# Side-chain requirements of a nanobody against an anti-sigma factor antagonist

The site considered here, on an anti-sigma factor antagonist from Chlorobiaceae, poses a problem of mixed chemistry. Its helices present leucine and valine side chains, while an adjoining strand carries an aspartate and a lysine close together. A binder must cover nonpolar surface without stripping water from polar groups and leaving them unpaired.

The target sequence is: MIFHLDTSTGQSVGIVTLKNRIDASNSSELQKVFTQWLQQASVFIFDCKELDFIDSSGLGAIVSCLRKALEQHGDLKLAALGPKVSMIFELTKAKQLFSIFSDATEALQSFSTVGTK

The starting nanobody sequence is: QVQLQESGGGLVQAGGSLRLSCTTSGFISGVRMSSWFRQAPGEEREFVGAIDLFGTSTDYADSVKGRFTISRDNAKNTFYLQMNSLKTEDTAVYYCAKTREGYGYSRPSAYDYWGQGTQVTVSS

Predicted starting complex, target first:
């Protein structure tokens, strides 16, 4: 997973690229590093373009990240869910918890609208 | 179609208490914040407070901090505004609203879902 700050919208947006798998082997690491990233931004995009698999542990970790962002009056949005990952979000009803965009560019632009209001 | 409905408004004496409820018919995906606004005659809608999706974070306008509390009951698809130590300045139409935005939620423009409003009148 890769972290990058984007400031093009006038506010700092944390862009996290998730790769390959998020499961029990790395879900605790995601939560741990996300706490560190919260020191640099309060609004985030998880770009899932390269995410091929997620299980219940990985999903729980992403929900935990959303909760932490909201606790700091920020947000966490998802982008580019592949078909398999999207189906897991639907079957678990986790899709209902998130704002989901077709790509990271659309997700990023959604913060520029909120940030200027 | 999804609708929000406020209830619990009315006339109350200054220093008194009132509890508003907001029930959602149907379901809205991606909701981040459930919020209360109020509007006195001739005024713009004013943010009162908000509660997050999980019920773990709340935010309040300075004018109501310590007197008003927002809570939620997900089993009833309902969230509440408990108003204590009411003042005549709290007289307004109170609206509930929901947004898919976790940021900028103190602005009415962030909200796509609104209730019809309930009148709260605080007499001296």
């Amino acid at each position: 997973m890769i972290f990058h700050l984007d400031t093009s919208t006038g506010q700092s947006v944390g862009i996290v690229t998730l790769k390959n798998r998020i499961d029990a082997s790395n879900s605790s690491e995601l939560q741990k590093v996300f706490t560190q990233w919260l020191q640099q931004a309060s609004v985030f995009i998880f770009d899932c373009k390269e995410l091929d698999f997620i299980d219940s542990s990985g999903l729980g970790a992403i929900v935990s990240c959303l909760r932490k962002a909201l606790e700091q009056h920020g947000d966490l949005k998802l982008a580019a869910l592949g078909p398999k990952v999207s189906m897991i979000f639907e079957l678990t009803k986790a899709k209902q918890l998130f704002s989901i965009f077709s790509d990271a560019t659309e997700a990023l632009q959604s913060f520029s609208t909120v940030g200027t209001k | 179609q999804v609708q929000l409905q406020e209830s619990g408004g009315g006339l109350v004496q200054a220093g008194g208490s009132l509890r508003l409820s907001c029930t959602t018919s149907g379901f809205i995906s991606g909701v981040r914040m459930s919020s209360w606004f109020r509007q006195a005659p001739g005024e713009e809608r004013e943010f009162v407070g908000a509660i997050d999706l999980f019920g773990t974070s709340t935010d309040y306008a300075d004018s109501v901090k310590g007197r008003f509390t927002i809570s939620r009951d997900n089993a009833k698809n309902t969230f509440y505004l408990q108003m204590n130590s009411l003042k005549t300045e709290d007289t307004a139409v109170y609206y509930c609203a929901k947004t898919r935005e976790g940021y900028g939620y103190s602005r009415p423009s962030a909200y796509d879902y609104w209730g019809q409003g309930t009148q709260v009148t605080v007499s001296s």

All structures and outcomes are computed, and none has been checked by experiment. Residues are numbered sequentially along each chain, not by an antibody scheme. Each step compares one mutation in the binder with the baseline, the best design up to that point.

## 1. G to A at position 30

In CDR1, G30 makes a backbone-to-backbone hydrogen bond with target Q96. The alanine variant is predicted to bind more strongly than the start, and it becomes the baseline. A30 keeps the bond and rests against target F98 and S99, although binder R32 loses its packing with F98 and binder L53 loosens from target L97. The added methyl group probably fills a small gap.

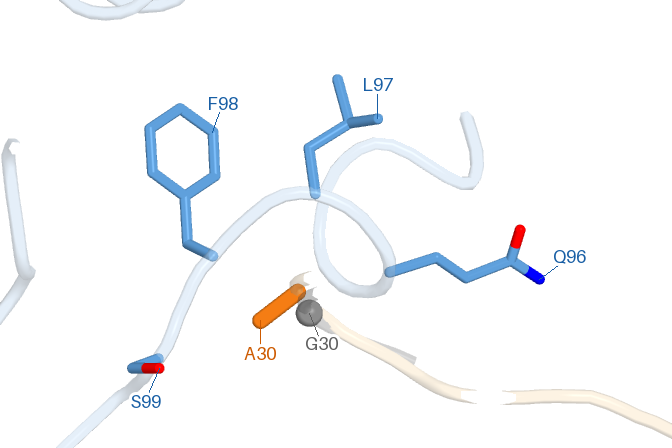
G to A at position 30 is shown with the old residue in gray, the new in orange, and target Q96, L97, F98 and S99 in blue. Here and below, any dashes link polar atoms that lie close in one sampled model; the discussion ignores those that don't recur across predictions.

## 2. L to V at position 53

In CDR2, L53 only grazes target L66, L70 and L97. Predicted binding with valine seems far weaker, so leucine stays. The variant has no reliable placement on the target, and such light contacts do not explain so large a loss on this baseline.

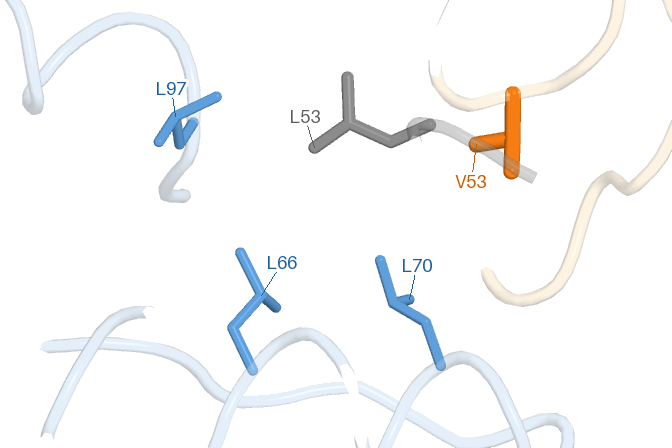
L to V at position 53 appears beside target L66, L70 and L97.

## 3. F to G at position 54

The F54 ring, also in CDR2, lies across V63, L66, R67 and L70 of a target helix. The glycine variant shows much poorer modelled binding and is discarded. No dependable complex emerges, plausibly because removing the ring uncovers a hydrophobic patch and makes the loop more flexible.

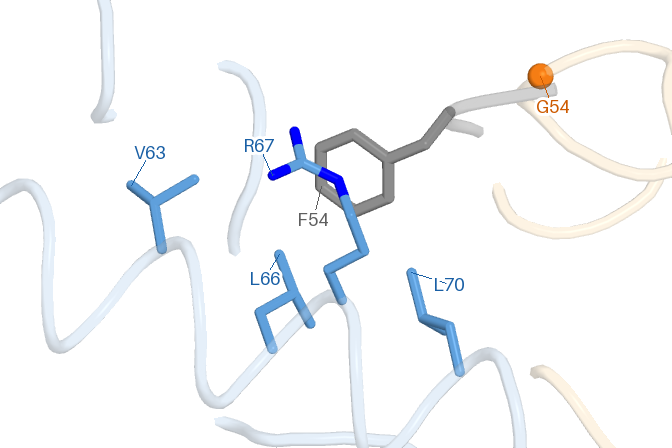
F to G at position 54 is drawn with target V63, L66, R67 and L70.

## 4. E to G at position 101

In CDR3, E101 forms a salt bridge with target K77 but sits near the like charge of target D75. The computed interface with glycine is likely about equal to the baseline's, and glutamate remains. G101 has no steady contact, and the binder shifts: its L53 gains target L70, its R32 loses target L66 and L76, and its Y105 loses a hydrogen bond to target H73. Relief of repulsion may offset the lost attractions.

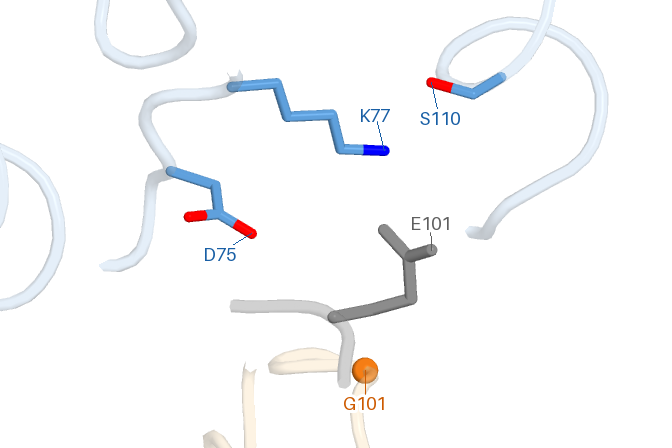
E to G at position 101 is shown near target D75 and K77.

## 5. Y to R at position 103

Y103 of CDR3 brushes target Q11, H73 and G74. The predicted outcome for arginine is a wash, leaving the baseline unchanged. R103 hydrogen-bonds to target S42 and leans on V114, while binder R32 loses its contacts with target L66 and L76. These gains and losses may cancel.

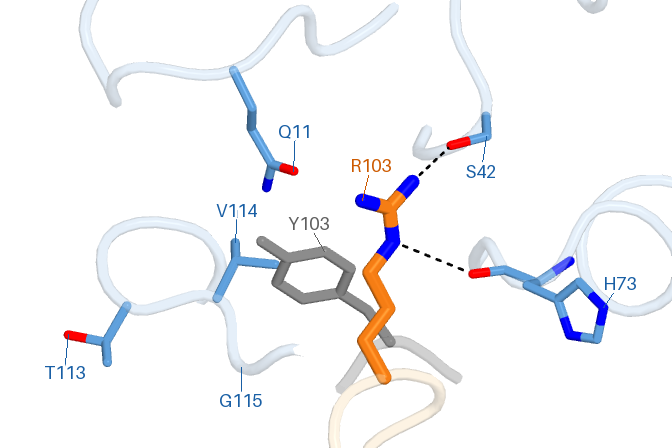
Y to R at position 103 appears with target Q11, S42, H73 and V114.

## 6. E to D at position 101

This mutation shortens the acid that pairs with target K77 and lies near D75. The aspartate variant is expected to bind on par with the baseline and is not adopted. Both the salt bridge and the like-charge approach persist, presumably preserving their balance.

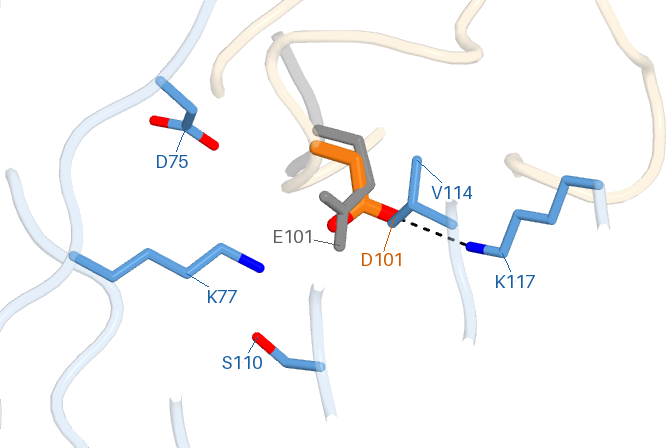
E to D at position 101 is drawn beside target D75, K77 and V114.

## 7. M to W at position 33

M33 of CDR1 has no persistent contact with the target. Modelled binding with tryptophan seems far stronger, and the mutation is carried forward. W33 packs against target H73. The broad, rigid indole probably reaches surface that methionine leaves uncovered, and it may also brace the neighbouring binder loops.

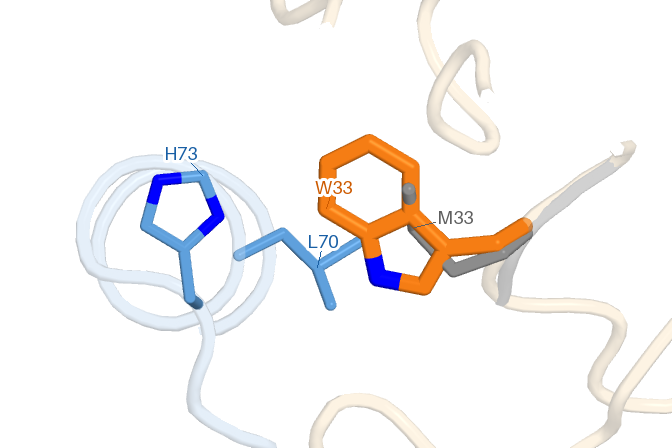
M to W at position 33 is shown with target L70 and H73.

## 8. R to T at position 107

R107 of CDR3 hydrogen-bonds to the backbone of target K117. The threonine variant shows essentially unchanged predicted binding, so arginine stays. T107 only skims K117, which suggests that a bond to this terminal, probably mobile residue is worth little.

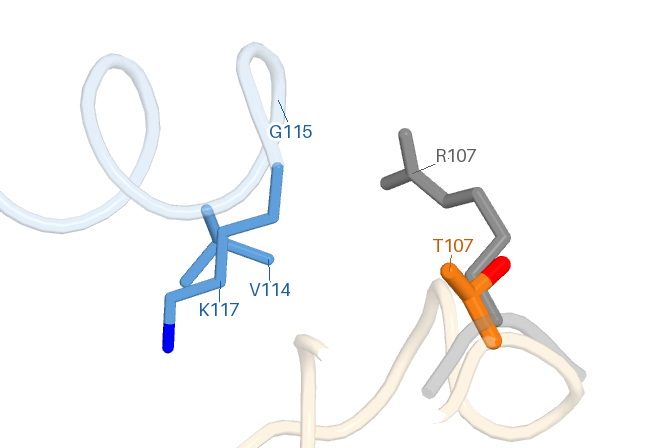
R to T at position 107 appears near target V114, G115 and K117.

## 9. L to V at position 53

The mutation of step 2 recurs on a baseline containing W33, where L53 still grazes target L66, L70 and L97. The computed interface is likely better, and valine enters the baseline. V53 lightly touches target L70, and binder D112 gains a salt bridge with target K117. Local contacts do not explain the reversal. Since the two baselines differ only at position 33, tryptophan may change how CDR2 accommodates a shorter, branched side chain.

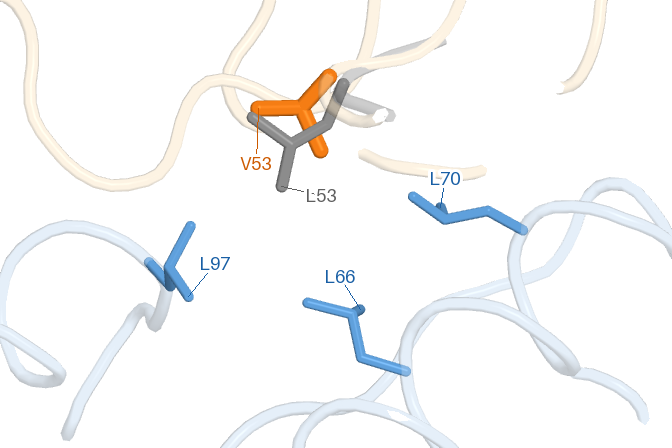
L to V at position 53 is drawn against target L66, L70 and L97.

## 10. S to Y at position 29

S29 of CDR1 makes glancing contact with target Q96. The predicted outcome for tyrosine is neither gain nor loss, and serine is retained. Y29 lies against Q96, while binder R107 replaces binder D112 as a partner of target K117. Covering more of a flexible polar side chain probably adds little.

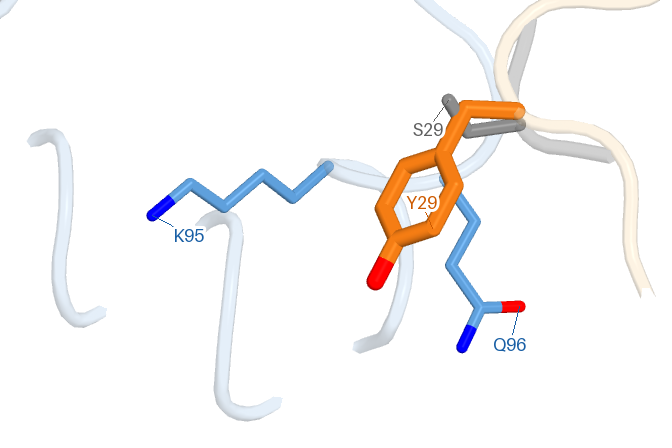
S to Y at position 29 is shown beside target K95 and Q96.

## 11. R to S at position 100

R100 of CDR3 just reaches target D75 and S99. The serine variant is expected to bind more weakly than the baseline and is set aside. S100 makes the same faint contacts, so they do not explain the loss. Arginine may attract D75 at a distance or support the loop's shape.

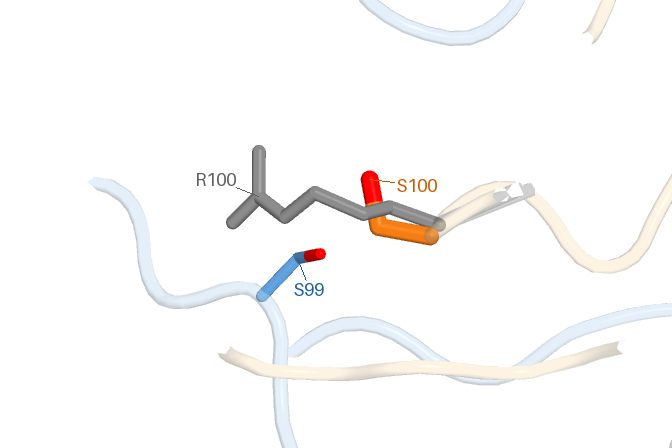
R to S at position 100 appears with target S99.

## 12. S to R at position 109

S109 of CDR3 rests on target K117 and hydrogen-bonds to its backbone. Computed binding with arginine seems level with the baseline, which stands. R109 keeps the packing without the bond, again suggesting that bonds to the target's terminus matter little.

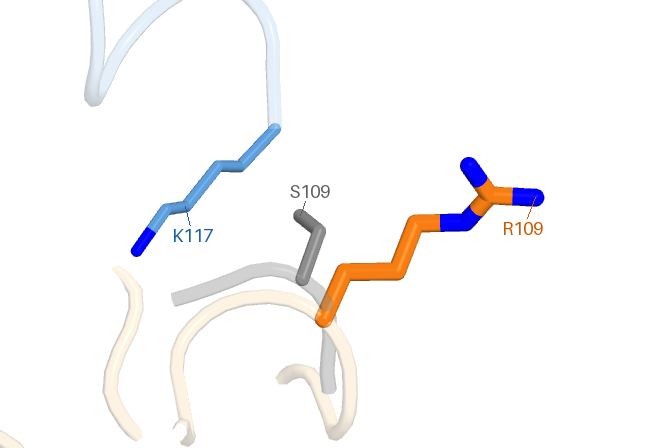
S to R at position 109 is drawn next to target K117.

## 13. S to T at position 109

This mutation adds a methyl group to the same serine that engages target K117. The threonine variant shows about the same modelled binding and is not kept. T109 has no lasting contact, and the salt bridge from binder D112 to K117 disappears. Both interactions appear dispensable.

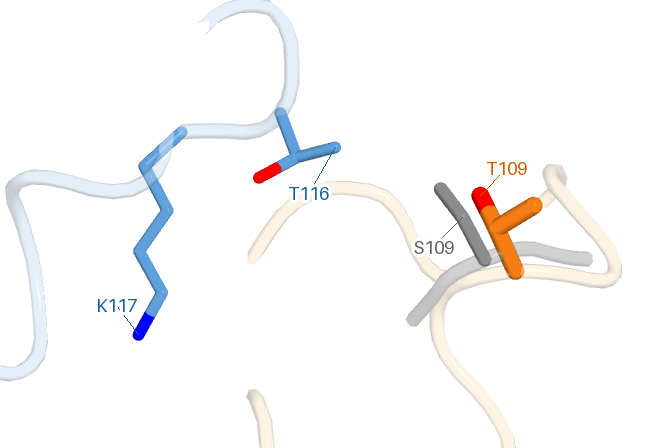
S to T at position 109 is shown near target T116 and K117.

## 14. R to W at position 32

R32 of CDR1 packs along target L66, L70 and D75, forms a salt bridge with D75, and hydrogen-bonds to the target backbone at L76 and L97. The predicted interface with tryptophan is likely far worse, so arginine remains. The variant cannot be placed with confidence. A bulky, neutral indole presumably cannot replace the charge and multiple hydrogen-bond donors of a guanidinium group.

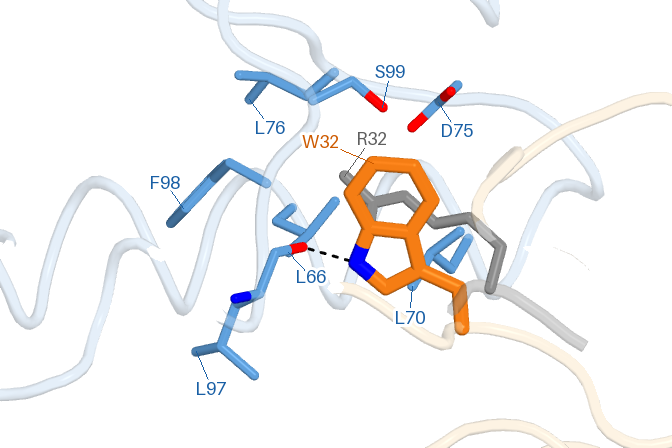
R to W at position 32 appears among target L66, L70, D75, L76 and L97.

## 15. Y to P at position 103

In the present baseline, Y103 skims target H73, G74 and V114. The computed outcome for proline is a gain, and the mutation is adopted. P103 fits against target V43 and G74, and binder F54 now also reaches target L97. Because arginine's new contacts brought no benefit here, proline's compact shape or its restraint of the backbone may be responsible.

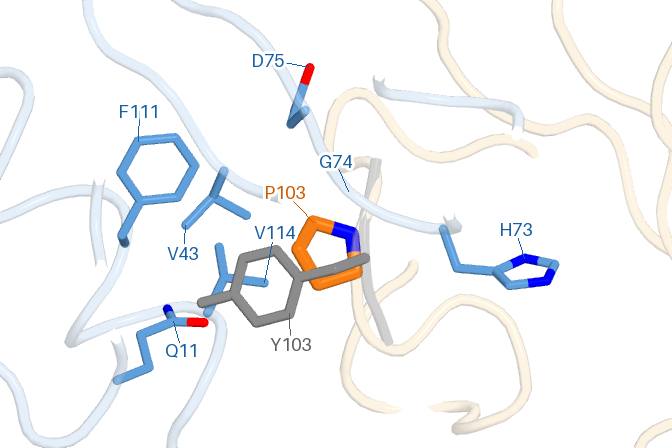
Y to P at position 103 is drawn with target V43, H73, G74 and V114.

## 16. F to Y at position 27

F27 of CDR1 lies against target Q96. The tyrosine variant is predicted to bind about as well as the baseline, which is retained. Y27 keeps the packing and adds a hydrogen bond to the Q96 backbone, while binder S109 meets target K117. The new bond may merely replace one made with water.

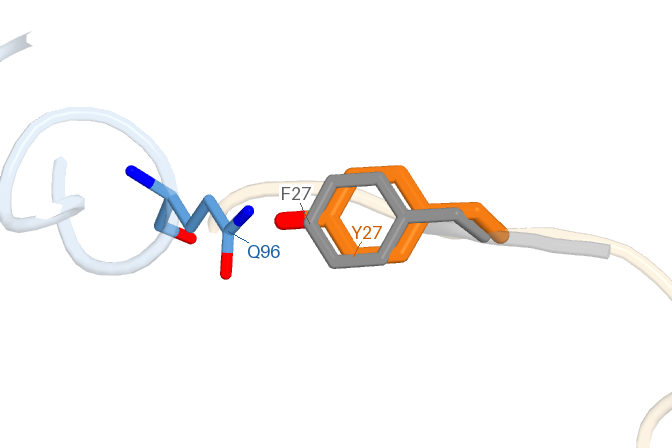
F to Y at position 27 is shown beside target Q96.

## 17. F to Y at position 54

F54 now covers target V63, L66, R67, L70 and L97. Modelled binding with tyrosine seems weaker, so phenylalanine stays. Y54 loses V63 and L97, and binder A30, R32 and P103 lose contacts with target S99, L76 and G74, respectively. The hydroxyl probably suits this nonpolar patch poorly and displaces the binder.

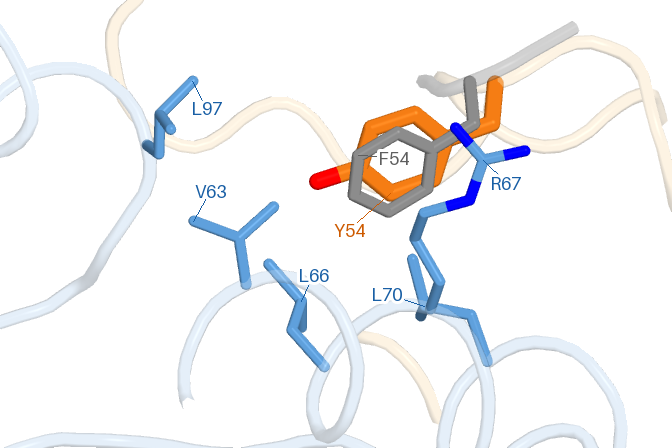
F to Y at position 54 appears with target V63, L66, R67, L70 and L97.

## 18. D to E at position 52

D52 of CDR2 makes only marginal contact with target L70. The glutamate variant shows much poorer predicted binding and is rejected. E52 touches L70 just as lightly. Binder R100 gains a hydrogen bond to target S99, while binder R32 loses target L66 and L76. Those losses were tolerated in steps 4 and 5, so the contacts leave the size of the drop unexplained. The longer acid may disturb CDR2 itself.

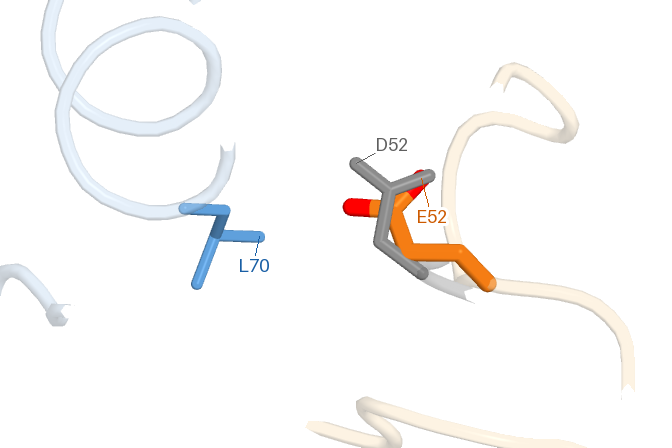
D to E at position 52 is drawn near target L70.

## The resulting design and the demands of the site

The best design overall is: QVQLQESGGGLVQAGGSLRLSCTTSGFISAVRWSSWFRQAPGEEREFVGAIDVFGTSTDYADSVKGRFTISRDNAKNTFYLQMNSLKTEDTAVYYCAKTREGPGYSRPSAYDYWGQGTQVTVSS

It carries G to A at position 30, M to W at position 33, L to V at position 53 and Y to P at position 103. Its interface is confidently modelled, and its predicted binding is far better than that of the start.

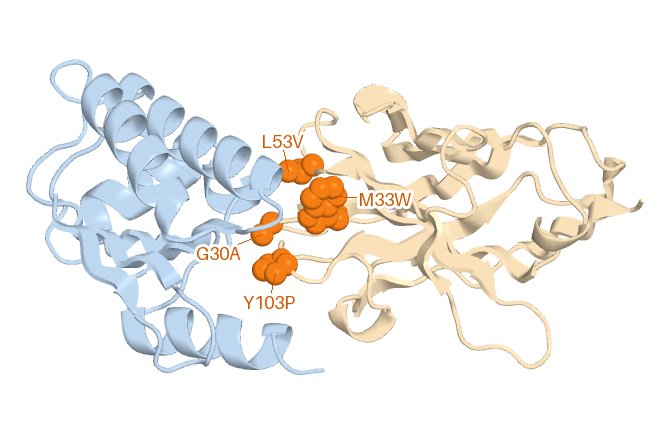
The final complex shows the target in pale blue, the binder in pale orange and the side chains that differ from the start as orange spheres.

The predictions favor an interface built around two binder residues. Arginine at position 32 pairs with target D75 and bonds to the target backbone, while phenylalanine at position 54 covers the hydrophobic helical patch. Around them, the preferred residues are alanine at 30, against target F98 and S99, and proline at 103, against target V43 and G74. Tryptophan at 33 gives the one large gain, although its contact with target H73 is not evident in the final complex. Valine at 53 is favored only once that tryptophan is present.

The mutations tried at binder positions 27, 29, 101, 107 and 109 make little predicted difference, even where they add or remove a hydrogen bond or salt bridge. Sparse contact does not guarantee tolerance, however, since the predictions also favor keeping the short acid at 52 and the arginine at 100. Above all, they argue against lengthening that acid, exchanging the arginine at 32 for a bulky aromatic, or removing the ring at 54, where even an added hydroxyl carries a cost.